Client: The target is the ribonuclease P protein component from Rickettsia peacockii: MSITSLKNQKEFELINKLGKKLHERYFILVIATKLPKIFLESKYNTFLGIKVSRKLSKKAVVRNKIKRRIRHLIRIIVSDSSFKAIKFAMIIIPRKGFEEINFSHLNYELSKVILRNM

The starting minibinder is: MSEEEIESMLKKLALILEFFISEAEDAAEAASERGEREEAERYRMLTRIYRALLEMVRRALRRMQQ

In silico complex, binder last:
């Protein structure tokens, strides 16, 4: 199926309120599987929000690079058949060190946490 | 391996290649900002290689859909 972004501050606040917050070494994950009507009516299965703190980097170019990395990684993860029947939303908040972790490690850690909390 | 499984693997491979293209492009830009011309060109060459591989994967996918 397909993935889209959370569109505005209200959607971020809604998922932040509804979701389970999971604190991991390299990221915080907020994941919501019981979604309000606005998300259930969408053609998309996965709704992704990304918050990169200015404390992580003051340079917008660096923050946007981190966002691109996360978007690509989540596209790869949700392409797995394990996710195709379930609508969910998530917010990912990278922690210090996130951009230094290799693809395989991030893929494994993110996949594991997402699957365990669906 | 079934045709469906091969198609799924190719779709995933295309997504992985897109990830590494994005990484290489970002690395080239970062190297350019530091004035590291040779490093930037090496990442641009890597990007060209990944794009060629991605095109091969996309061709294979198109053939399987027809």

Consultant: Every structure and outcome here is computed by a prediction model, with nothing measured in a lab.

Client: What does the first trial, R51→K in the binder's second helix, do?

Consultant: Predicted affinity is about the same. Both side chains are positive, and neither holds a contact with the target. The starting design remains the reference, meaning the best so far.

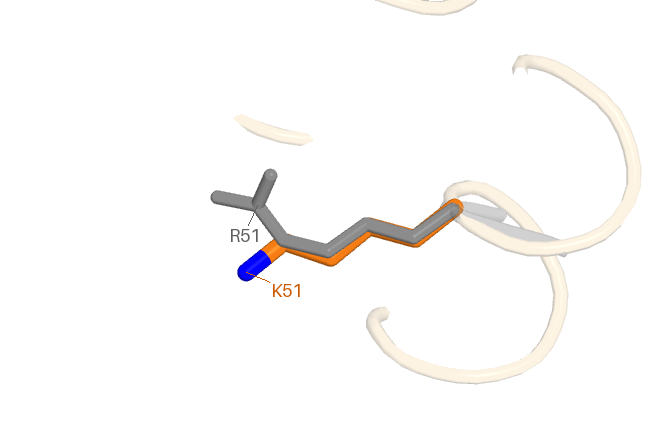
R51→K, with the old side chain gray and the new one orange; target residues, blue in close-ups, are too distant to appear. Throughout, dashed lines are the polar contacts of just the one model drawn; the text follows the consensus of the predictions, so the two can differ.

Client: What about L17→Y in the first helix, with L46→A, E55→G and R59→E in the second?

Consultant: The set is predicted to be harmless, without any gain, so the reference stays. None of these positions engages the target. Elsewhere, binder F19 picks up target L73, while binder F20 loses target F103.

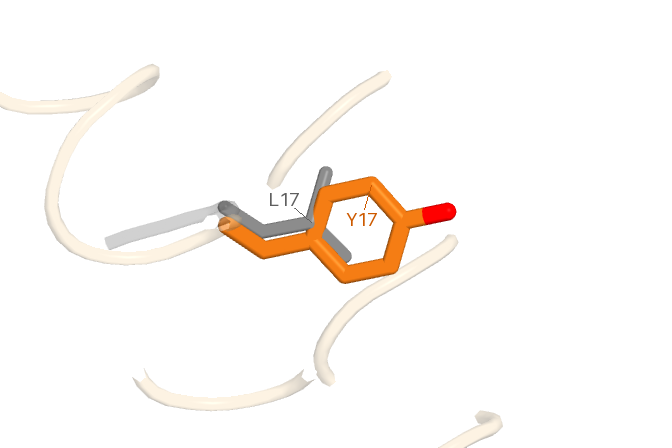
L17→Y, with no target residue near enough to draw.

Client: And A14→G, R51→K and M64→V?

Consultant: They are computed to be neutral and are not kept. All lie away from the contact surface, although binder F19 trades target I76 for L73.

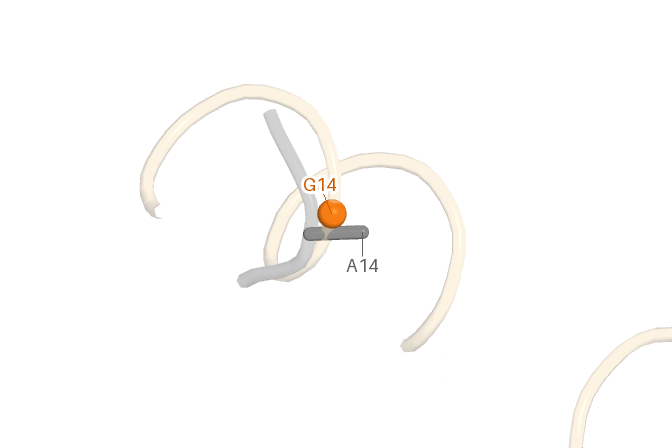
A14→G, with no target residue in range.

Client: Next come M9→A, F19→Y and A30→T, all in the first helix.

Consultant: Predicted affinity is higher, and this becomes the reference. Binder F19 lies against target R69, H72, I76 and F103. Tyrosine keeps that aromatic fit, reaches L73 and forms a hydrogen bond with R69. Binder T30 makes a hydrogen bond to target K65 where alanine had no contact, and binder D26 gains a backbone hydrogen bond with that lysine. Position 9 stays out of contact. Either new hydroxyl could suit this basic surface, but this trial cannot divide the credit.

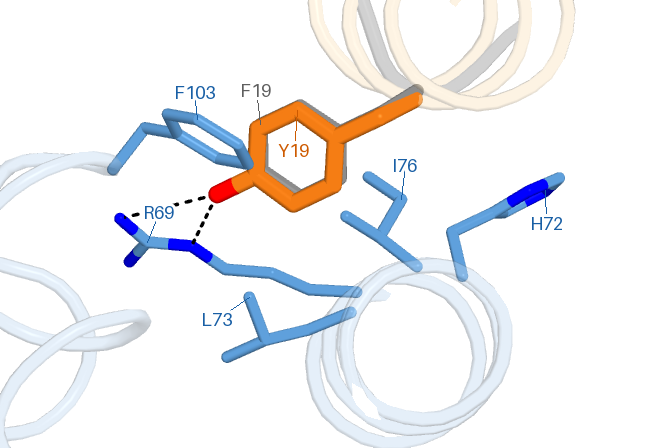
F19→Y among target R69, H72, L73, I76 and F103.

Client: How does E23→D fare alone?

Consultant: It slightly outperforms the reference in silico and is carried forward. Both acids form a salt bridge with target R69, but the shorter aspartate no longer rests against the arginine as well. It may hold the charge pair with less flexibility.

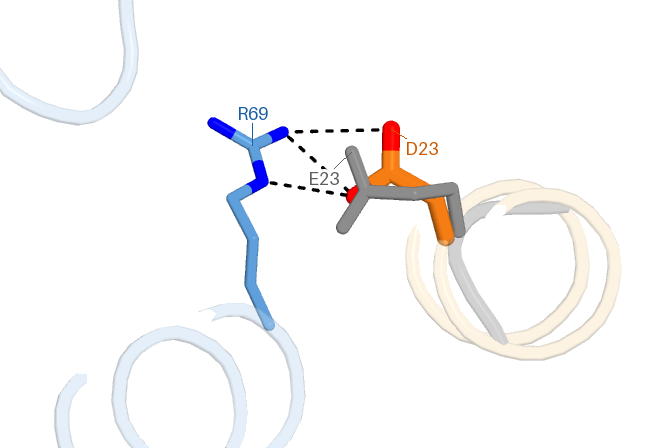
E23→D beside target R69.

Client: What happens with E3→R, Y19→F and D23→E?

Consultant: Together they are predicted to impair binding, so the reference holds. The ring at binder position 19 loses target L73, E23 keeps the salt bridge to target R69, and position 3 has no partner. Binder S22 also loses its contact with target H72, while binder E29 pairs with target K65. The two reversions are the likely causes, in unknown shares.

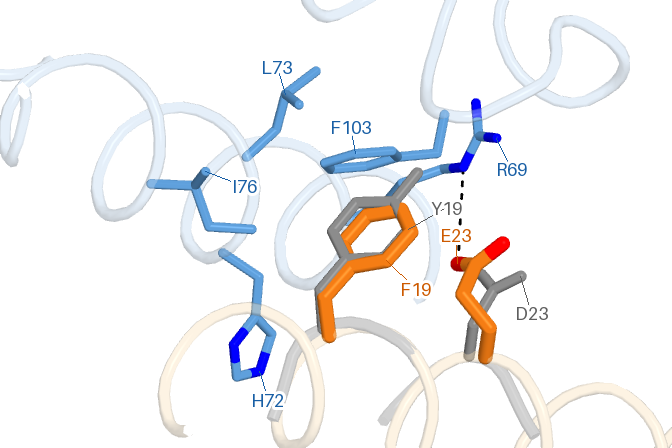
Y19→F and D23→E with target R69, H72, L73, I76 and F103.

Client: And L15→G, Y19→F, I49→T and L53→N?

Consultant: Predicted affinity is far lower, and the set is dropped. The binder cannot be placed reliably, so only the old contacts offer clues. Binder L15 normally leans on target R75 and I76; glycine removes that side chain and tends to loosen a helix. I49 and L53 do not touch the target, but polar replacements there might weaken the binder's own fold.

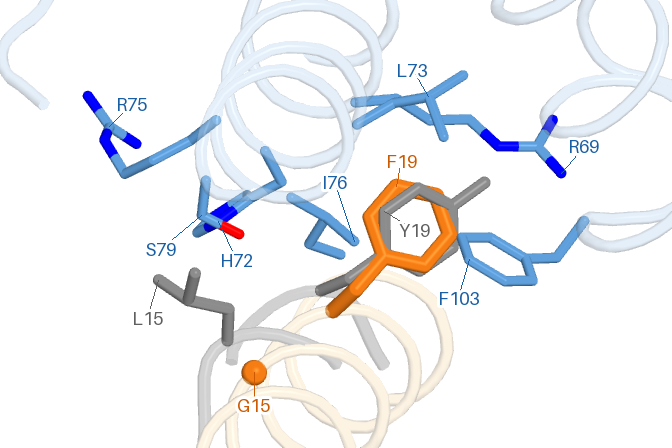
Y19→F and L15→G with target R69, H72, L73, R75, I76, S79 and F103.

Client: What of E3→R, L15→G and Y19→A?

Consultant: This design underperforms by a wide margin in silico, has no trustworthy bound arrangement and is discarded. Binder L15 and Y19 together cover the patch around target I76, and glycine and alanine are probably too small to do so. Neither loss is tested alone.

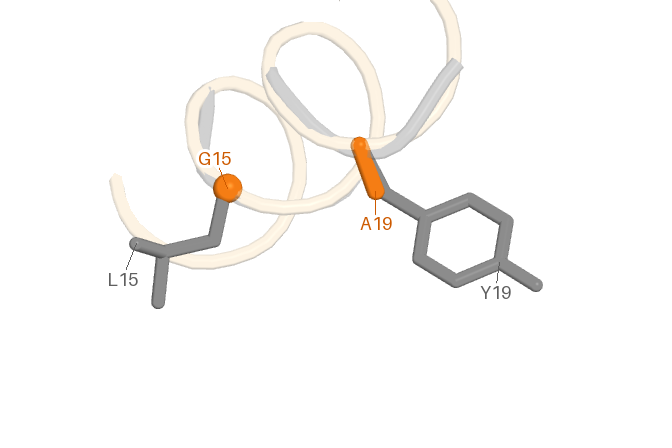
Y19→A and L15→G, with the old binder laid onto the new pose and no target residue close enough to draw.

Client: What does L46→A do by itself?

Consultant: Predicted binding is essentially unchanged, and the reference keeps its leucine. Neither side chain reaches the target from this second-helix position, so its bulk appears dispensable.

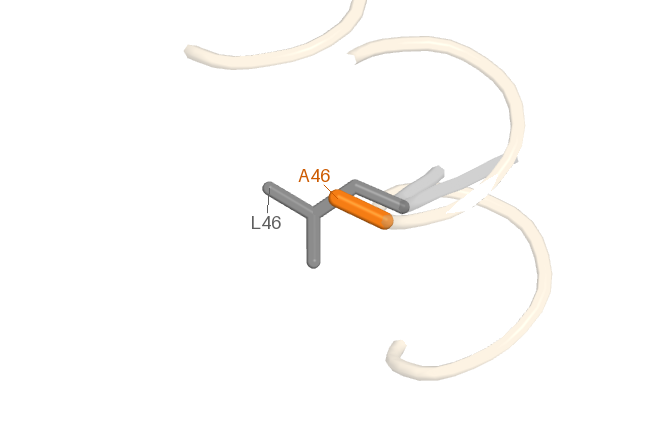
L46→A, with no target residue nearby.

Client: How about Y19→F, T30→A and E39→Q?

Consultant: The combination is computed to be unfavorable and is set aside. Alanine cannot make binder T30's hydrogen bond to target K65. F19 keeps the tyrosine's neighbors, and position 39 has no contact. Binder S22 slips off target H72, while binder D23 settles against target R69. Either missing hydroxyl could contribute.

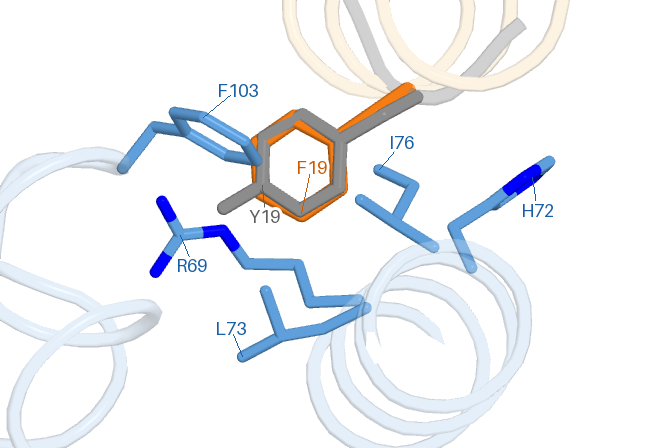
Y19→F against target R69, H72, L73, I76 and F103.

Client: Then F20→V, D23→Q and T30→Q?

Consultant: These are predicted to be very harmful, leaving the binder's placement uncertain and the reference as it is. Each alters a contact: binder F20 with target F103, D23 with target R69, and T30 with target K65. Valine lacks the aromatic ring, Q23 lacks the negative charge, and Q30 may be too long for the same hydrogen bond. Any of these could matter.

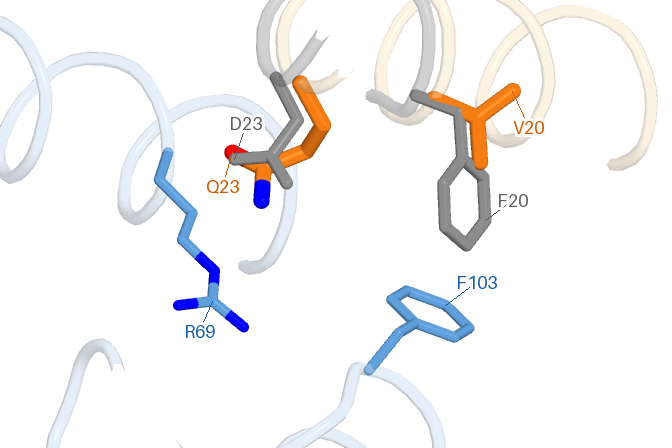
D23→Q and F20→V with target R69 and F103.

Client: What comes of Y19→F, E39→R, Y43→H and L46→A?

Consultant: Predicted affinity is lower, so none is kept. The second-helix positions make no target contact, and F19 touches the same residues as Y19. The contacts do not explain the drop, though Y19→F recurs in designs that underperform.

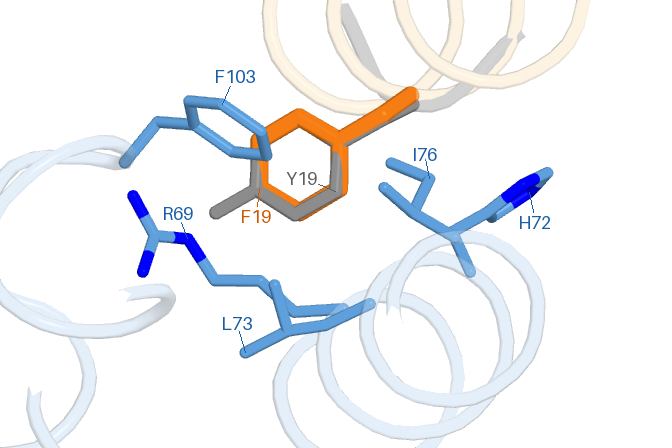
Y19→F surrounded by target R69, H72, L73, I76 and F103.

Client: And E3→R, S8→R, L17→Y and A24→S?

Consultant: They are predicted to improve binding slightly, and all four enter the reference. Of these first-helix replacements, only R8 comes near the target, beside K84, where like charges should repel. The contacts give no reason for the small gain, and no replacement can be singled out.

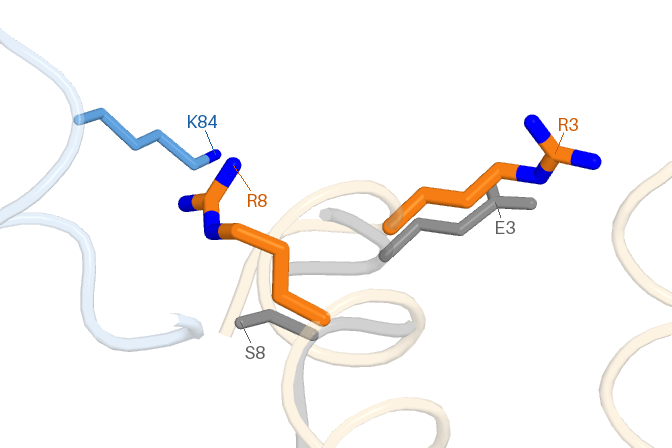
S8→R and E3→R, with target K84.

Client: What about S22→T alone?

Consultant: It is computed to be strongly unfavorable and is rejected. Binder S22 sits against target H72, and with threonine no dependable complex emerges. The added methyl group may crowd a tight spot, or the branched side chain may suit the helix less well.

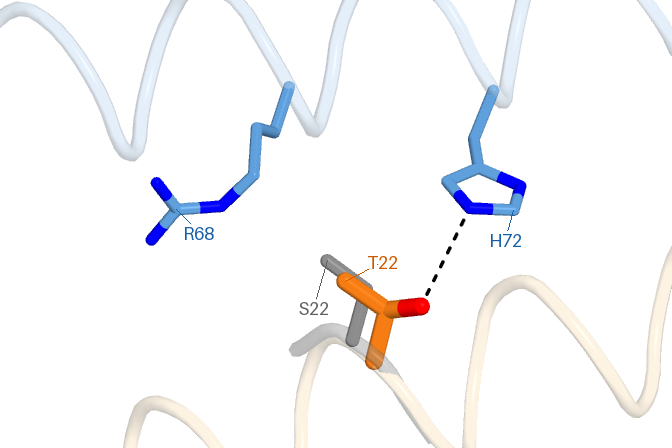
S22→T near target R68 and H72.

Client: And Y19→F, E39→R and M45→A?

Consultant: The design underperforms in silico, and the reference stands. Binder positions 39 and 45 are off the interface, and F19 retains the ring's contacts, so nothing visible accounts for the loss. Every trial that removes Y19 lowers predicted affinity, which suggests its hydroxyl matters, although other replacements always come along.

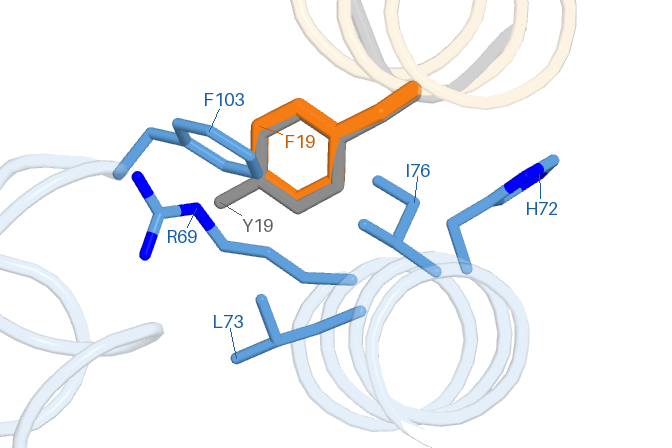
Y19→F next to target R69, H72, L73, I76 and F103.

Client: Which design is best overall?

Consultant: The one carrying E3→R, S8→R, M9→A, L17→Y, F19→Y, E23→D, A24→S and A30→T. It far outperforms the start in silico, and its interface is predicted with moderate confidence. Its sequence is: MSREEIERALKKLALIYEYFISDSEDAAETASERGEREEAERYRMLTRIYRALLEMVRRALRRMQQ

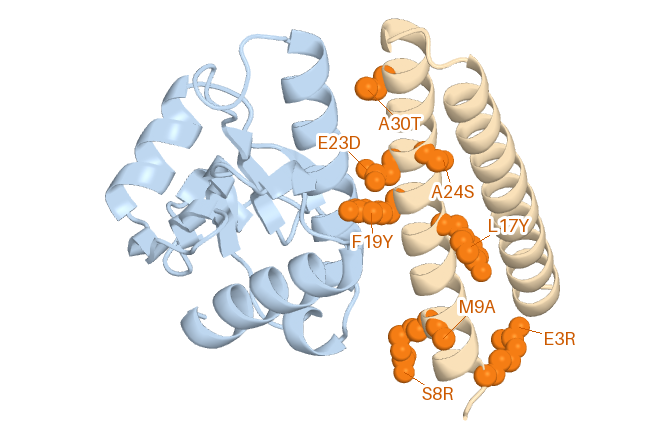
The whole final complex, with the target pale blue, the binder pale orange and side chains that differ from the start as orange spheres.

Client: What does this target want from a binder?

Consultant: The predictions favor a first helix that combines hydrophobic packing with acidic side chains. Binder L15 and I16 cover target I76, binder F20 meets target F103, and an aromatic at 19, apparently best as tyrosine, spans target R69, H72, L73, I76 and F103. Binder D23 and D26 pair with target R69 and R68, respectively, with aspartate slightly preferred to glutamate at 23. Position 22, against target H72, favors a small serine. T30 may help, though neither its hydrogen bond nor that of Y19 persists in the final model.

The predictions argue against threonine at 22 and, from combined replacements only, against shrinking 15, 19 or 20 or neutralizing 23. Second-helix replacements show no predicted gain.